Student: The target is the ATP-dependent Clp protease adapter protein ClpS from Moraxella: MSQHESDIDSQSDVVTKPEQAPEQAEVPLFHVVMHNDNFTTMDFVVFVLVEVFAHGMDKAVSLMMDIHRTGQAIVATLPKEIGEMKIAIVQEYAEEAEFPLLVTLERA

The starting binder is a nanobody, numbered sequentially along its chain: EVQLVESGGGVVQPGRSLRLSCAASGFQLKYNIMHWVRQAPGKGLEWIGNIFVGDYKEYNPSLKSLVTISRDDSTNTLYLQMNSLRAEDTAIYYCARNQLSMMISSGRQYWGKGTLVTVSS

The two are predicted to dock like this:
Amino acid sequence: MSQHESDIDSQSDVVTKPEQAPEQAEVPLFHVVMHNDNFTTMDFVVFVLVEVFAHGMDKAVSLMMDIHRTGQAIVATLPKEIGEMKIAIVQEYAEEAEFPLLVTLERA
Amino acid sequence: EVQLVESGGGVVQPGRSLRLSCAASGFQLKYNIMHWVRQAPGKGLEWIGNIFVGDYKEYNPSLKSLVTISRDDSTNTLYLQMNSLRAEDTAIYYCARNQLSMMISSGRQYWGKGTLVTVSS
């Protein structure tokens, strides 16, 4: 007995075959969060946002001001391993510049 | 200790070019927005331009065609190239750094002693 002979089946198949959305879209994303402190300079924060996170100057200044005003900001949303790599690069720059800049990773 | 030392000033004839240097110590230029500023005799401060990361540069529109700011991060030295000098370009030239912390928007300015450029006809 063939399941395939109905007129409804052909129209239903077209309507009922959505993309399987999750296979390539299910990489978990993490927020990279930059935190305010009393010692890190505004210029250094902008430097990091341009150099490490590839923001344009206007966006980098806007994010720096968000951190200044509100205490923290999400500066990127990335897969975990990419976020960890960028945090490590920021930590190397901050150590060289002698700033206590804190950057953390939070599940999005 | 943060220090900025300008050099390369002197007497030049109109129409000539001149390159000024600013040697920085106690901090790294690459992490800071750096400015050139000048003060003509009897006048206020005039901002020339700045330089920062990723070859970001801004210039005073009235001077943009006459000046170029550059830096060498390996020698921690800032430069100002000036072309087609005129008598009105006679001034003391300073390099400067504004340091603002993330928690306090007021901060500290660092200036060099300046270098005198005299353009004499």
């Amino acid at each position: 007995m063939s399941q395939h002979e109905s007129d409804i089946d052909s129209q239903s198949d077209v309507v009922t075959k959505p993309e399987q959305a999750p296979e390539q879209a299910e990489v978990p994303l993490f927020h990279v969060v930059m935190h305010n402190d009393n010692f890190t300079t505004m210029d250094f924060v902008v430097f990091v946002l341009v150099e490490v996170f590839a923001h344009g100057m206007d966006k980098a200044v806007s994010l720096m001001m968000d951190i200044h005003r509100t205490g923290q900001a999400i500066v990127a949303t990335l897969p975990k391993e990419i976020g960890e790599m960028k945090i490590a690069i920021v930590q190397e720059y901050a150590e060289e510049a002698e700033f206590p800049l804190l950057v953390t990773l939070e599940r999005a | 200790e943060v220090q900025l030392v300008e050099s390369g000033g002197g007497v030049v004839q109109p129409g000539r070019s001149l390159r000024l240097s600013c040697a920085a110590s106690g901090f790294q230029l690459k992490y800071n927005i750096m400015h050139w500023v000048r003060q003509a005799p009897g006048k206020g401060l005039e901002w020339i331009g700045n330089i920062f990361v990723g070859d970001y540069k801004e210039y005073n529109p009235s001077l943009k065609s006459l000046v170029t700011i550059s830096r060498d991060d390996s020698t921690n030295t800032l430069y100002l190239q000036m072309n087609s000098l005129r008598a009105e370009d006679t001034a003391i030239y300073y390099c400067a750094r504004n340091q603002l912390s993330m928690m306090i928007s007021s901060g500290r300015q660092y200036w060099g002693k300046g270098t005198l450029v005299t353009v004499s006809s």

Tutor: All structures and binding changes here are computed predictions, not laboratory measurements.

Student: The first design is p.Tyr56Arg/p.Asn98Tyr/p.Ser101Arg. Binder Tyr56 rests on target Met57, while Asn98 grazes target Asp43 and Ser101 skims target Asn38, Thr40, Thr41 and Met42. Which direction does binding move?

Tutor: Steeply downward, in the prediction. No reliable bound arrangement emerges, so the contacts cannot tell us which edit is responsible. The starting design remains the baseline, the best so far, on which each new design is built.

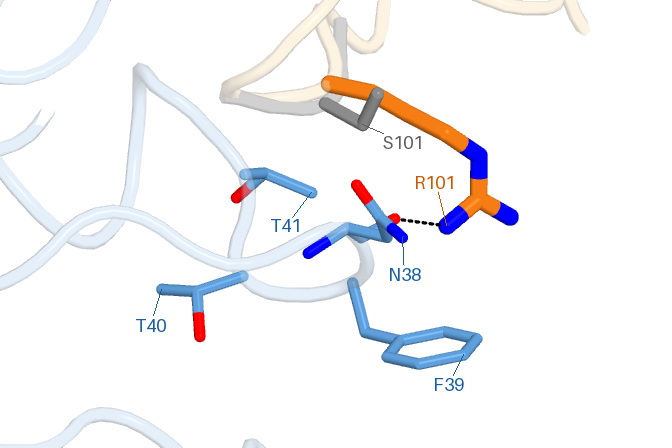
Binder edit p.Ser101Arg, with the old side chain gray, the new one orange, and target Asn38, Phe39, Thr40 and Thr41 blue. In every panel, a dashed line is a polar contact in that particular model; the text goes by what most predictions agree on, which may be fewer bonds.

Student: Binder Gly54, in CDR2, has no consistent contact with the target. Tell me whether p.Gly54Leu affects binding.

Tutor: It seems to: predicted binding weakens greatly, and the nanobody's placement becomes uncertain. The loop may need glycine's small size or its unusual backbone freedom. Gly54 stays.

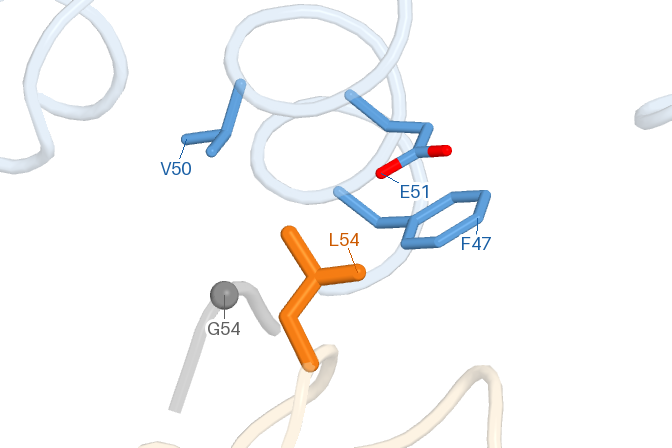
Binder edit p.Gly54Leu, with target Phe47, Val50 and Glu51.

Student: Binder Val53 sits against Phe47 and Val50 on a target helix. With p.Val53Ile, is binding tightened or loosened?

Tutor: Much loosened, by the look of the prediction, with no trustworthy complex to inspect. Isoleucine is only one methylene group larger, which suggests a snug site with little spare room. The baseline keeps valine.

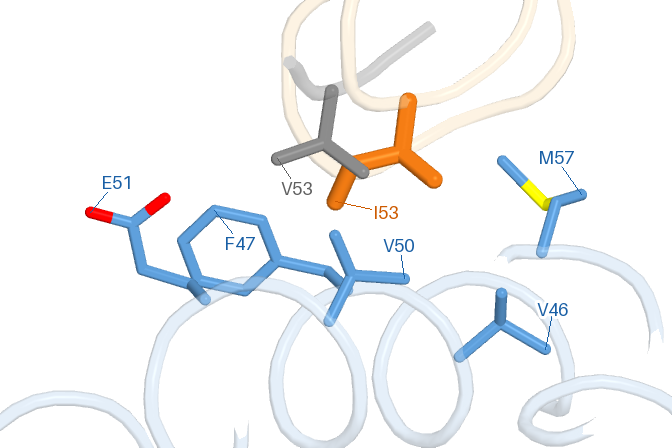
Binder edit p.Val53Ile, with target Val46, Phe47, Val50, Glu51 and Met57.

Student: Which direction does binding move with p.Val53Glu, at that same spot against target Phe47 and Val50?

Tutor: Far downward in the model, again without a dependable pose. Glutamate is longer than valine and charged, so it probably suits this hydrophobic patch in neither shape nor chemistry. The edit is dropped.

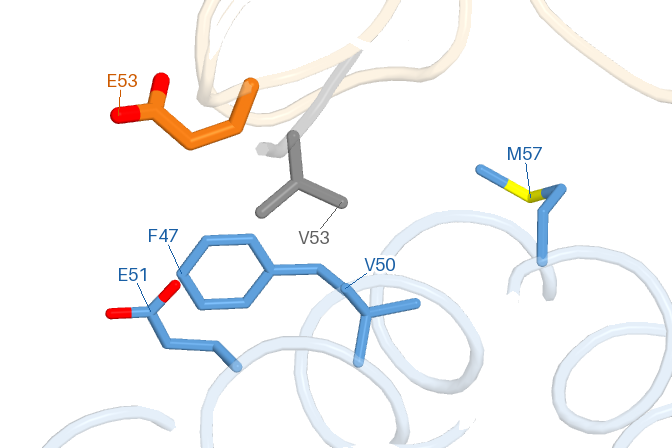
Binder edit p.Val53Glu, with target Phe47, Val50, Glu51 and Met57.

Student: In CDR1, binder Tyr31 lies against target Phe44, Phe47, Tyr93 and Ala97 and hydrogen-bonds to Glu96. Tell me whether p.Tyr31Arg affects binding.

Tutor: It seems to: computed binding weakens sharply, and the binder has no clear docking position. Arginine presumably cannot replace a ring fitted among the target's aromatic side chains. Tyr31 stays.

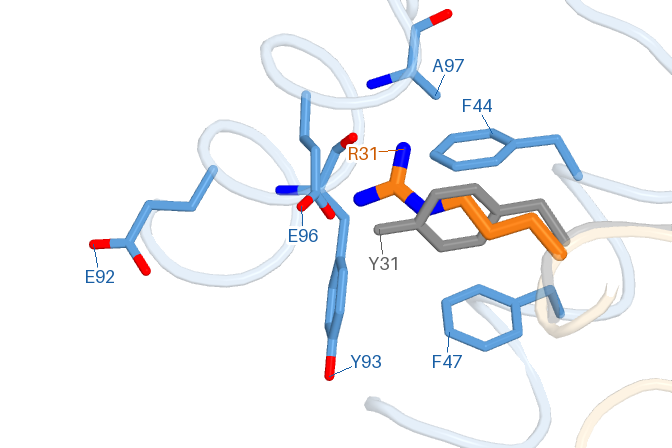
Binder edit p.Tyr31Arg laid onto the earlier design's pose, with target Phe44, Phe47, Glu92, Tyr93, Glu96 and Ala97.

Student: In CDR3, binder Leu100 leans on target Met42, and their backbones share a hydrogen bond. With p.Leu100Thr, is binding tightened or loosened?

Tutor: Tightened, according to the prediction. Threonine keeps the same contacts, so they do not explain the gain. Its branching at the beta carbon may favor the extended backbone that pairs with the target. The baseline now carries Thr100.

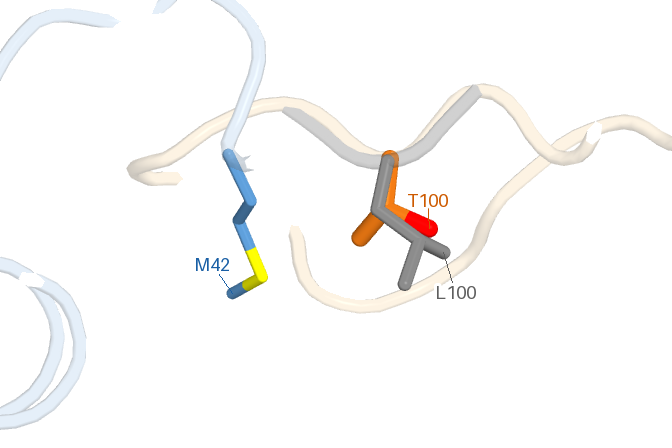
Binder edit p.Leu100Thr, with target Met42.

Student: Binder Ile104 makes no lasting contact with the target. Which direction does binding move with p.Ile104Ser?

Tutor: Upward, as modelled. Serine only brushes target Met42 and His68, which is little to account for the gain. Perhaps a small polar residue suits the loop better than a hydrophobic one with no target partner. Ser104 joins the baseline.

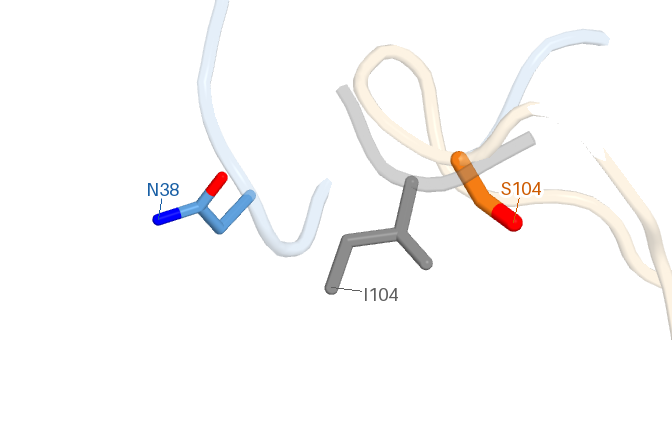
Binder edit p.Ile104Ser, with target Asn38.

Student: Binder Lys30 forms a salt bridge with target Glu96, Phe52 nestles against target Asp43, Val46, Phe47 and Met57, and Thr100 pairs with target Met42. Tell me whether p.Lys30His/p.Phe52Trp/p.Thr100Val affects binding.

Tutor: It seems to: predicted binding weakens severely, leaving no credible pose. Mostly neutral histidine could forfeit the salt bridge, and tryptophan could crowd the target helices, but the edits cannot be judged separately. None is kept.

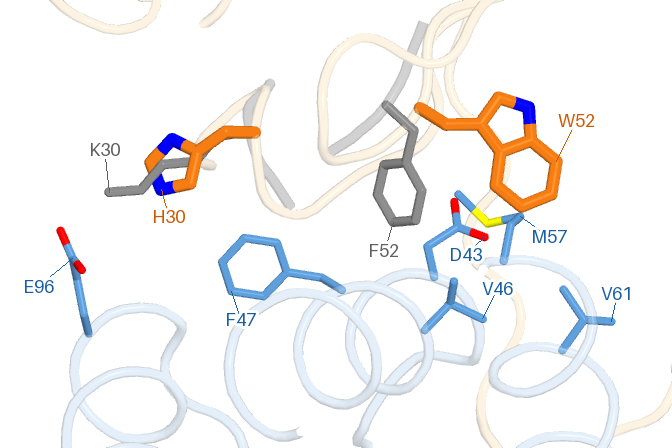
Binder edits p.Phe52Trp/p.Lys30His, with target Asp43, Val46, Phe47, Met57, Val61 and Glu96.

Student: Binder Ser101 lightly touches the target stretch from Asn38 to Met42. With p.Ser101Ile, is binding tightened or loosened?

Tutor: Seemingly neither, in the prediction. Isoleucine settles against target Asn38 and Phe39, but added packing on this part of the loop apparently brings little net benefit. The baseline keeps Ser101.

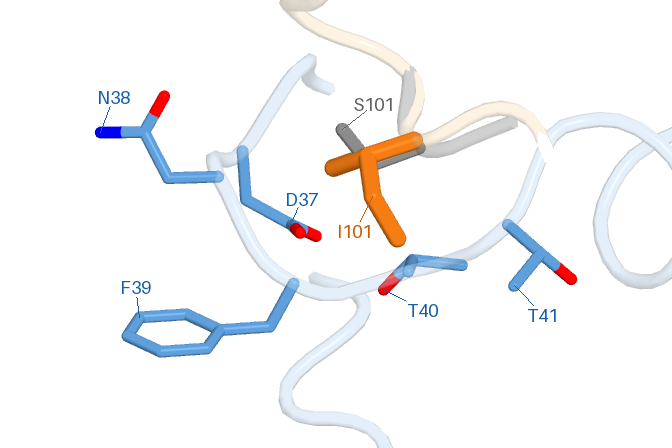
Binder edit p.Ser101Ile, with target Asp37, Asn38, Phe39, Thr40 and Thr41.

Student: Binder Gly54 still has no regular target partner. Which direction does binding move with p.Gly54Leu, now alongside Thr100 and Ser104?

Tutor: Downward by a large predicted margin. This time leucine is seen reaching target Val50, but that contact probably cannot repay the cost of crowding or reshaping CDR2. Glycine is retained.

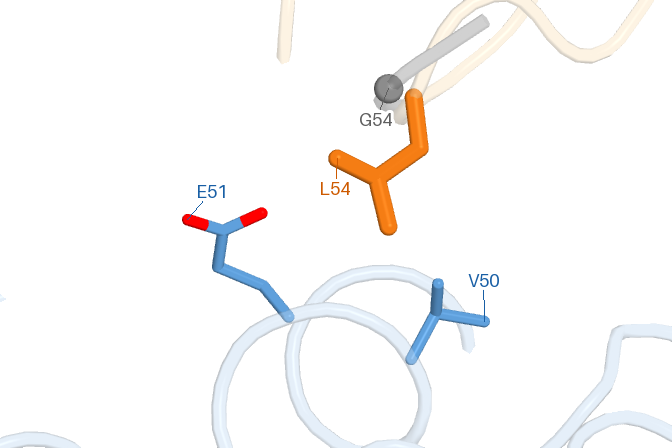
Binder edit p.Gly54Leu, with target Val50 and Glu51.

Student: Binder Phe52 spans target Asp43, Val46, Phe47 and Met57. Tell me whether p.Phe52Met affects binding.

Tutor: It seems to: modelled binding weakens a great deal. Methionine holds on to target Met57 alone. Being hydrophobic is apparently not enough, and the site likely needs the breadth and shape of the phenyl ring. Phe52 stays.

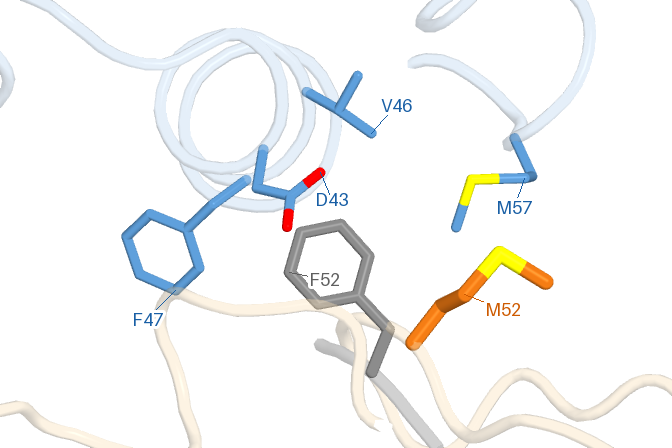
Binder edit p.Phe52Met, with target Asp43, Val46, Phe47 and Met57.

Student: Binder Asn98 only just reaches target Asp43. With p.Asn98Val, is binding tightened or loosened?

Tutor: Loosened, going by the prediction. Valine grazes the same residue, and binder Gln28 gains a hydrogen bond to the backbone of target Glu96, so the contacts leave the loss unexplained. Asparagine may help shape the base of CDR3, and it remains in the baseline.

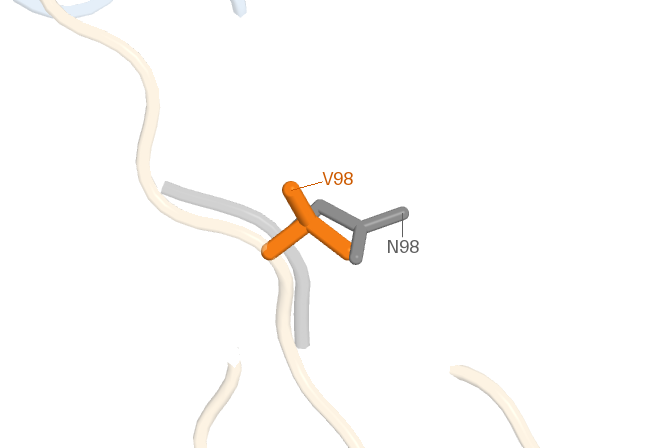
Binder edit p.Asn98Val, with no target residue close enough to be drawn.

Student: Binder Ile33 presses on target Asp43 and makes a backbone hydrogen bond to it. Phe52 covers target Asp43, Val46, Phe47 and Met57, and Asn98 skims that same aspartate. Which direction does binding move with p.Ile33Tyr/p.Phe52Ile/p.Asn98Asp?

Tutor: Sharply downward, as computed, and the complex is too uncertain to read. Added bulk, the lost phenyl ring or a negative charge near target Asp43 could each contribute. The baseline is unchanged.

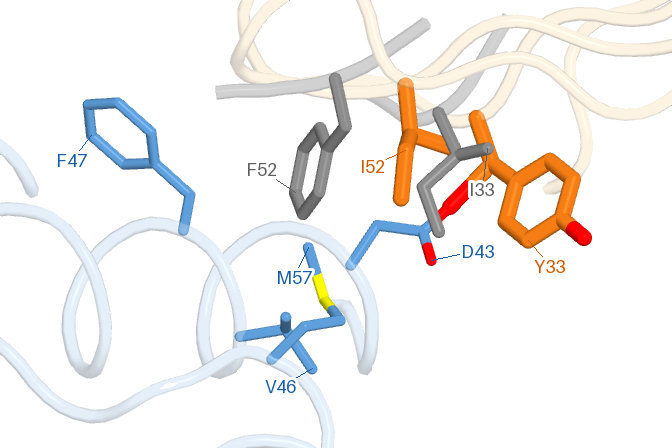
Binder edits p.Phe52Ile/p.Ile33Tyr, with target Asp43, Val46, Phe47 and Met57.

Student: Binder Gln28 touches target Glu96, the salt-bridge partner of binder Lys30. Binder Met102 sits among target Thr40, Thr41, Met42, Val45, Met64, Ile67 and His68, with backbone hydrogen bonds to Thr40 and His68. Tell me whether p.Gln28Lys/p.Lys30Arg/p.Met102Leu affects binding.

Tutor: It doesn't appear to, in the model. Binder Lys28 takes over the salt bridge, while Arg30 merely brushes target Phe47 and Tyr93. Leu102 keeps the backbone bonds and contacts target Asn36, Val45, Met64 and Ile67, and binder Met103 gains a backbone hydrogen bond to target Asn36. The pocket seems to accept leucine, although gains and losses could be cancelling. These edits are not carried forward.

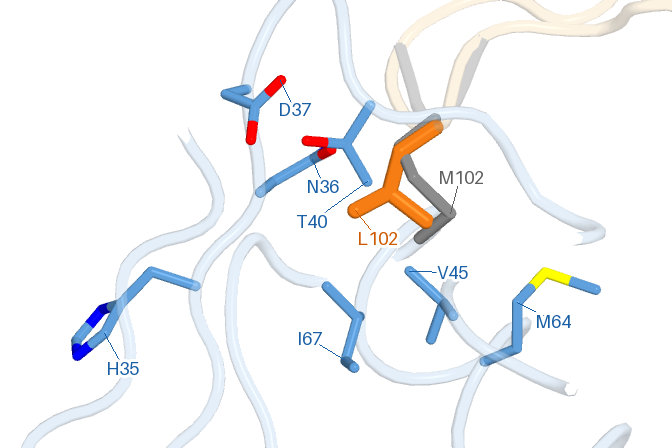
Binder edit p.Met102Leu, with target His35, Asn36, Asp37, Thr40, Val45, Met64 and Ile67.

Student: Binder Gln28 rests on target Glu96, Thr100 pairs with target Met42, and Met103 lies along target Asn36, Asp37 and Asn38. With p.Gln28Lys/p.Thr100Ile/p.Met103Gly, is binding tightened or loosened?

Tutor: Tightened, by the look of the prediction. Lys28 still rests on target Glu96, and Ile100, beta-branched like threonine, keeps the packing and backbone bond with target Met42. Gly103 trades side-chain packing for a backbone-to-backbone hydrogen bond with target Asp37. Glycine may let the loops approach more closely, but no single edit can be credited. All three enter the baseline.

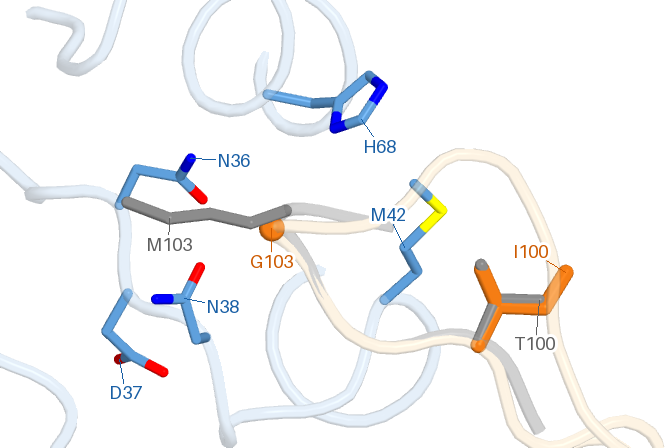
Binder edits p.Met103Gly/p.Thr100Ile, with target Asn36, Asp37, Asn38, Met42 and His68.

Student: Binder Tyr31 now contacts target Phe44, Phe47, Tyr93, Glu96 and Ala97, still hydrogen-bonding to Glu96. Which direction does binding move with p.Tyr31Val?

Tutor: A long way downward, as predicted. Valine reaches only target Phe44 and Phe47. The salt bridge to target Glu96 also passes from binder Lys30 to Lys28, which loses its packing there. Valine is probably too short to bridge the target helices, so tyrosine stays.

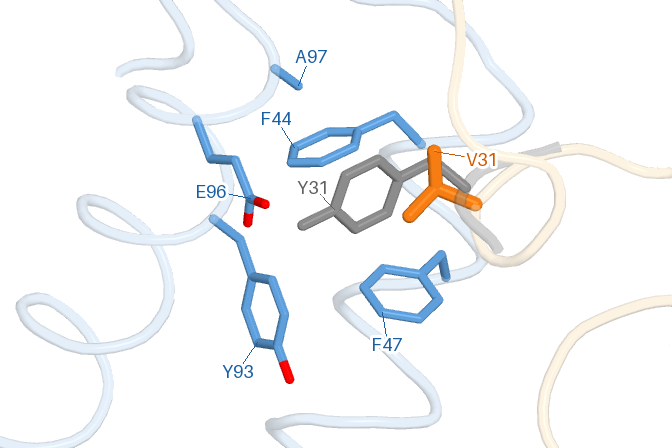
Binder edit p.Tyr31Val, with target Phe44, Phe47, Tyr93, Glu96 and Ala97.

Student: With binder Tyr31 in that same aromatic site, tell me whether p.Tyr31Arg affects binding on the current baseline.

Tutor: It seems to: predicted binding weakens greatly. Arginine contacts target Phe47 and Tyr93 and forms a salt bridge with Glu96, but misses Phe44 and Ala97. Binder Lys28 and Lys30 lose their hold on target Glu96, and some CDR3 contacts shift. The new salt bridge seems merely to replace an existing one while the ring's fit is lost. The baseline stands.

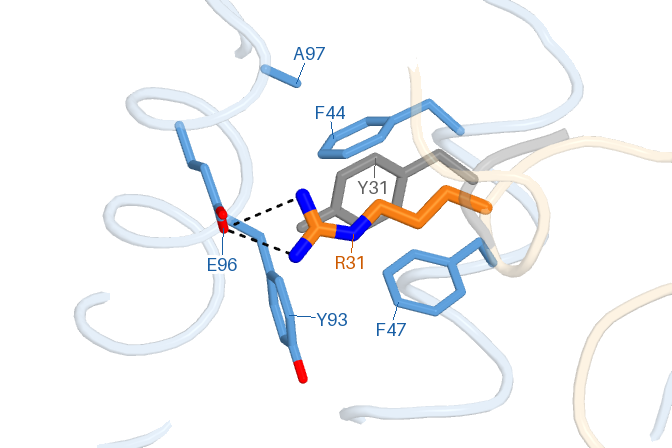
Binder edit p.Tyr31Arg, with target Phe44, Phe47, Tyr93, Glu96 and Ala97.

Student: Binder Val53 meets target Phe47 and Val50, Gln99 grazes target Thr41, and Gly103 bonds to the backbone of target Asp37. With p.Val53Thr/p.Gln99Leu/p.Gly103Asn, is binding tightened or loosened?

Tutor: Loosened, in the model. Thr53 keeps valine's contacts, and both it and the backbone of binder Gly54 hydrogen-bond to target Glu51. Leu99 leans on target Thr41, while Asn103 keeps the backbone bond and adds packing and hydrogen bonds with target Asn36 and Asn38. However, binder Phe52 loses its packing against target Asp43. The new polar bonds may not repay the cost of shedding water, though the responsible edit is unknown. None is adopted.

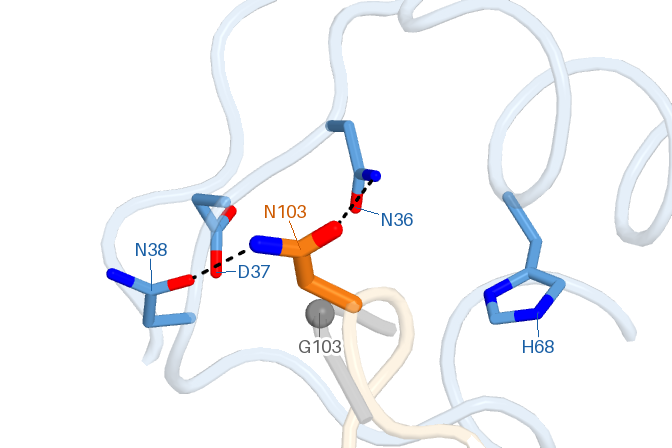
Binder edit p.Gly103Asn, with target Asn36, Asp37, Asn38 and His68.

Student: Which design is best overall?

Tutor: The one carrying p.Gln28Lys/p.Leu100Ile/p.Met103Gly/p.Ile104Ser, which is predicted to bind far better than the start: EVQLVESGGGVVQPGRSLRLSCAASGFKLKYNIMHWVRQAPGKGLEWIGNIFVGDYKEYNPSLKSLVTISRDDSTNTLYLQMNSLRAEDTAIYYCARNQISMGSSSGRQYWGKGTLVTVSS

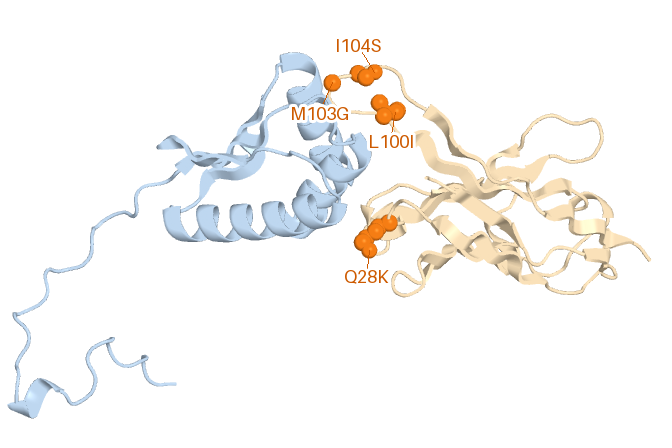
The whole final complex, with the target pale blue, the binder pale orange and the side chains that differ from the start as orange spheres.

Student: So what does this target want from a binder?

Tutor: Against the target's helices, the predictions favor closely fitted binder side chains: Tyr31 in the aromatic patch beside target Glu96, Phe52 between target Asp43, Val46, Phe47 and Met57, and small, hydrophobic Val53 followed by Gly54. The favored designs also keep a positive charge near target Glu96, Ile33 on target Asp43, Tyr56 on target Met57, and Asn98 at the base of CDR3.

Within CDR3, they favor backbone pairing with target Asp37, Thr40 and Met42, with binder Met102, or possibly leucine, filling the hydrophobic pocket at target Val45, Met64 and Ile67. The predicted gains cluster around that anchor: threonine or isoleucine at binder position 100, serine at 104 and, seen only in combination, glycine at 103.

The predictions argue against replacing the rings at binder positions 31 and 52, adding bulk at 53 or 54, or putting a negative charge at 53. Extra contacts alone are a poor guide, since several designs gain them without any rise in predicted binding.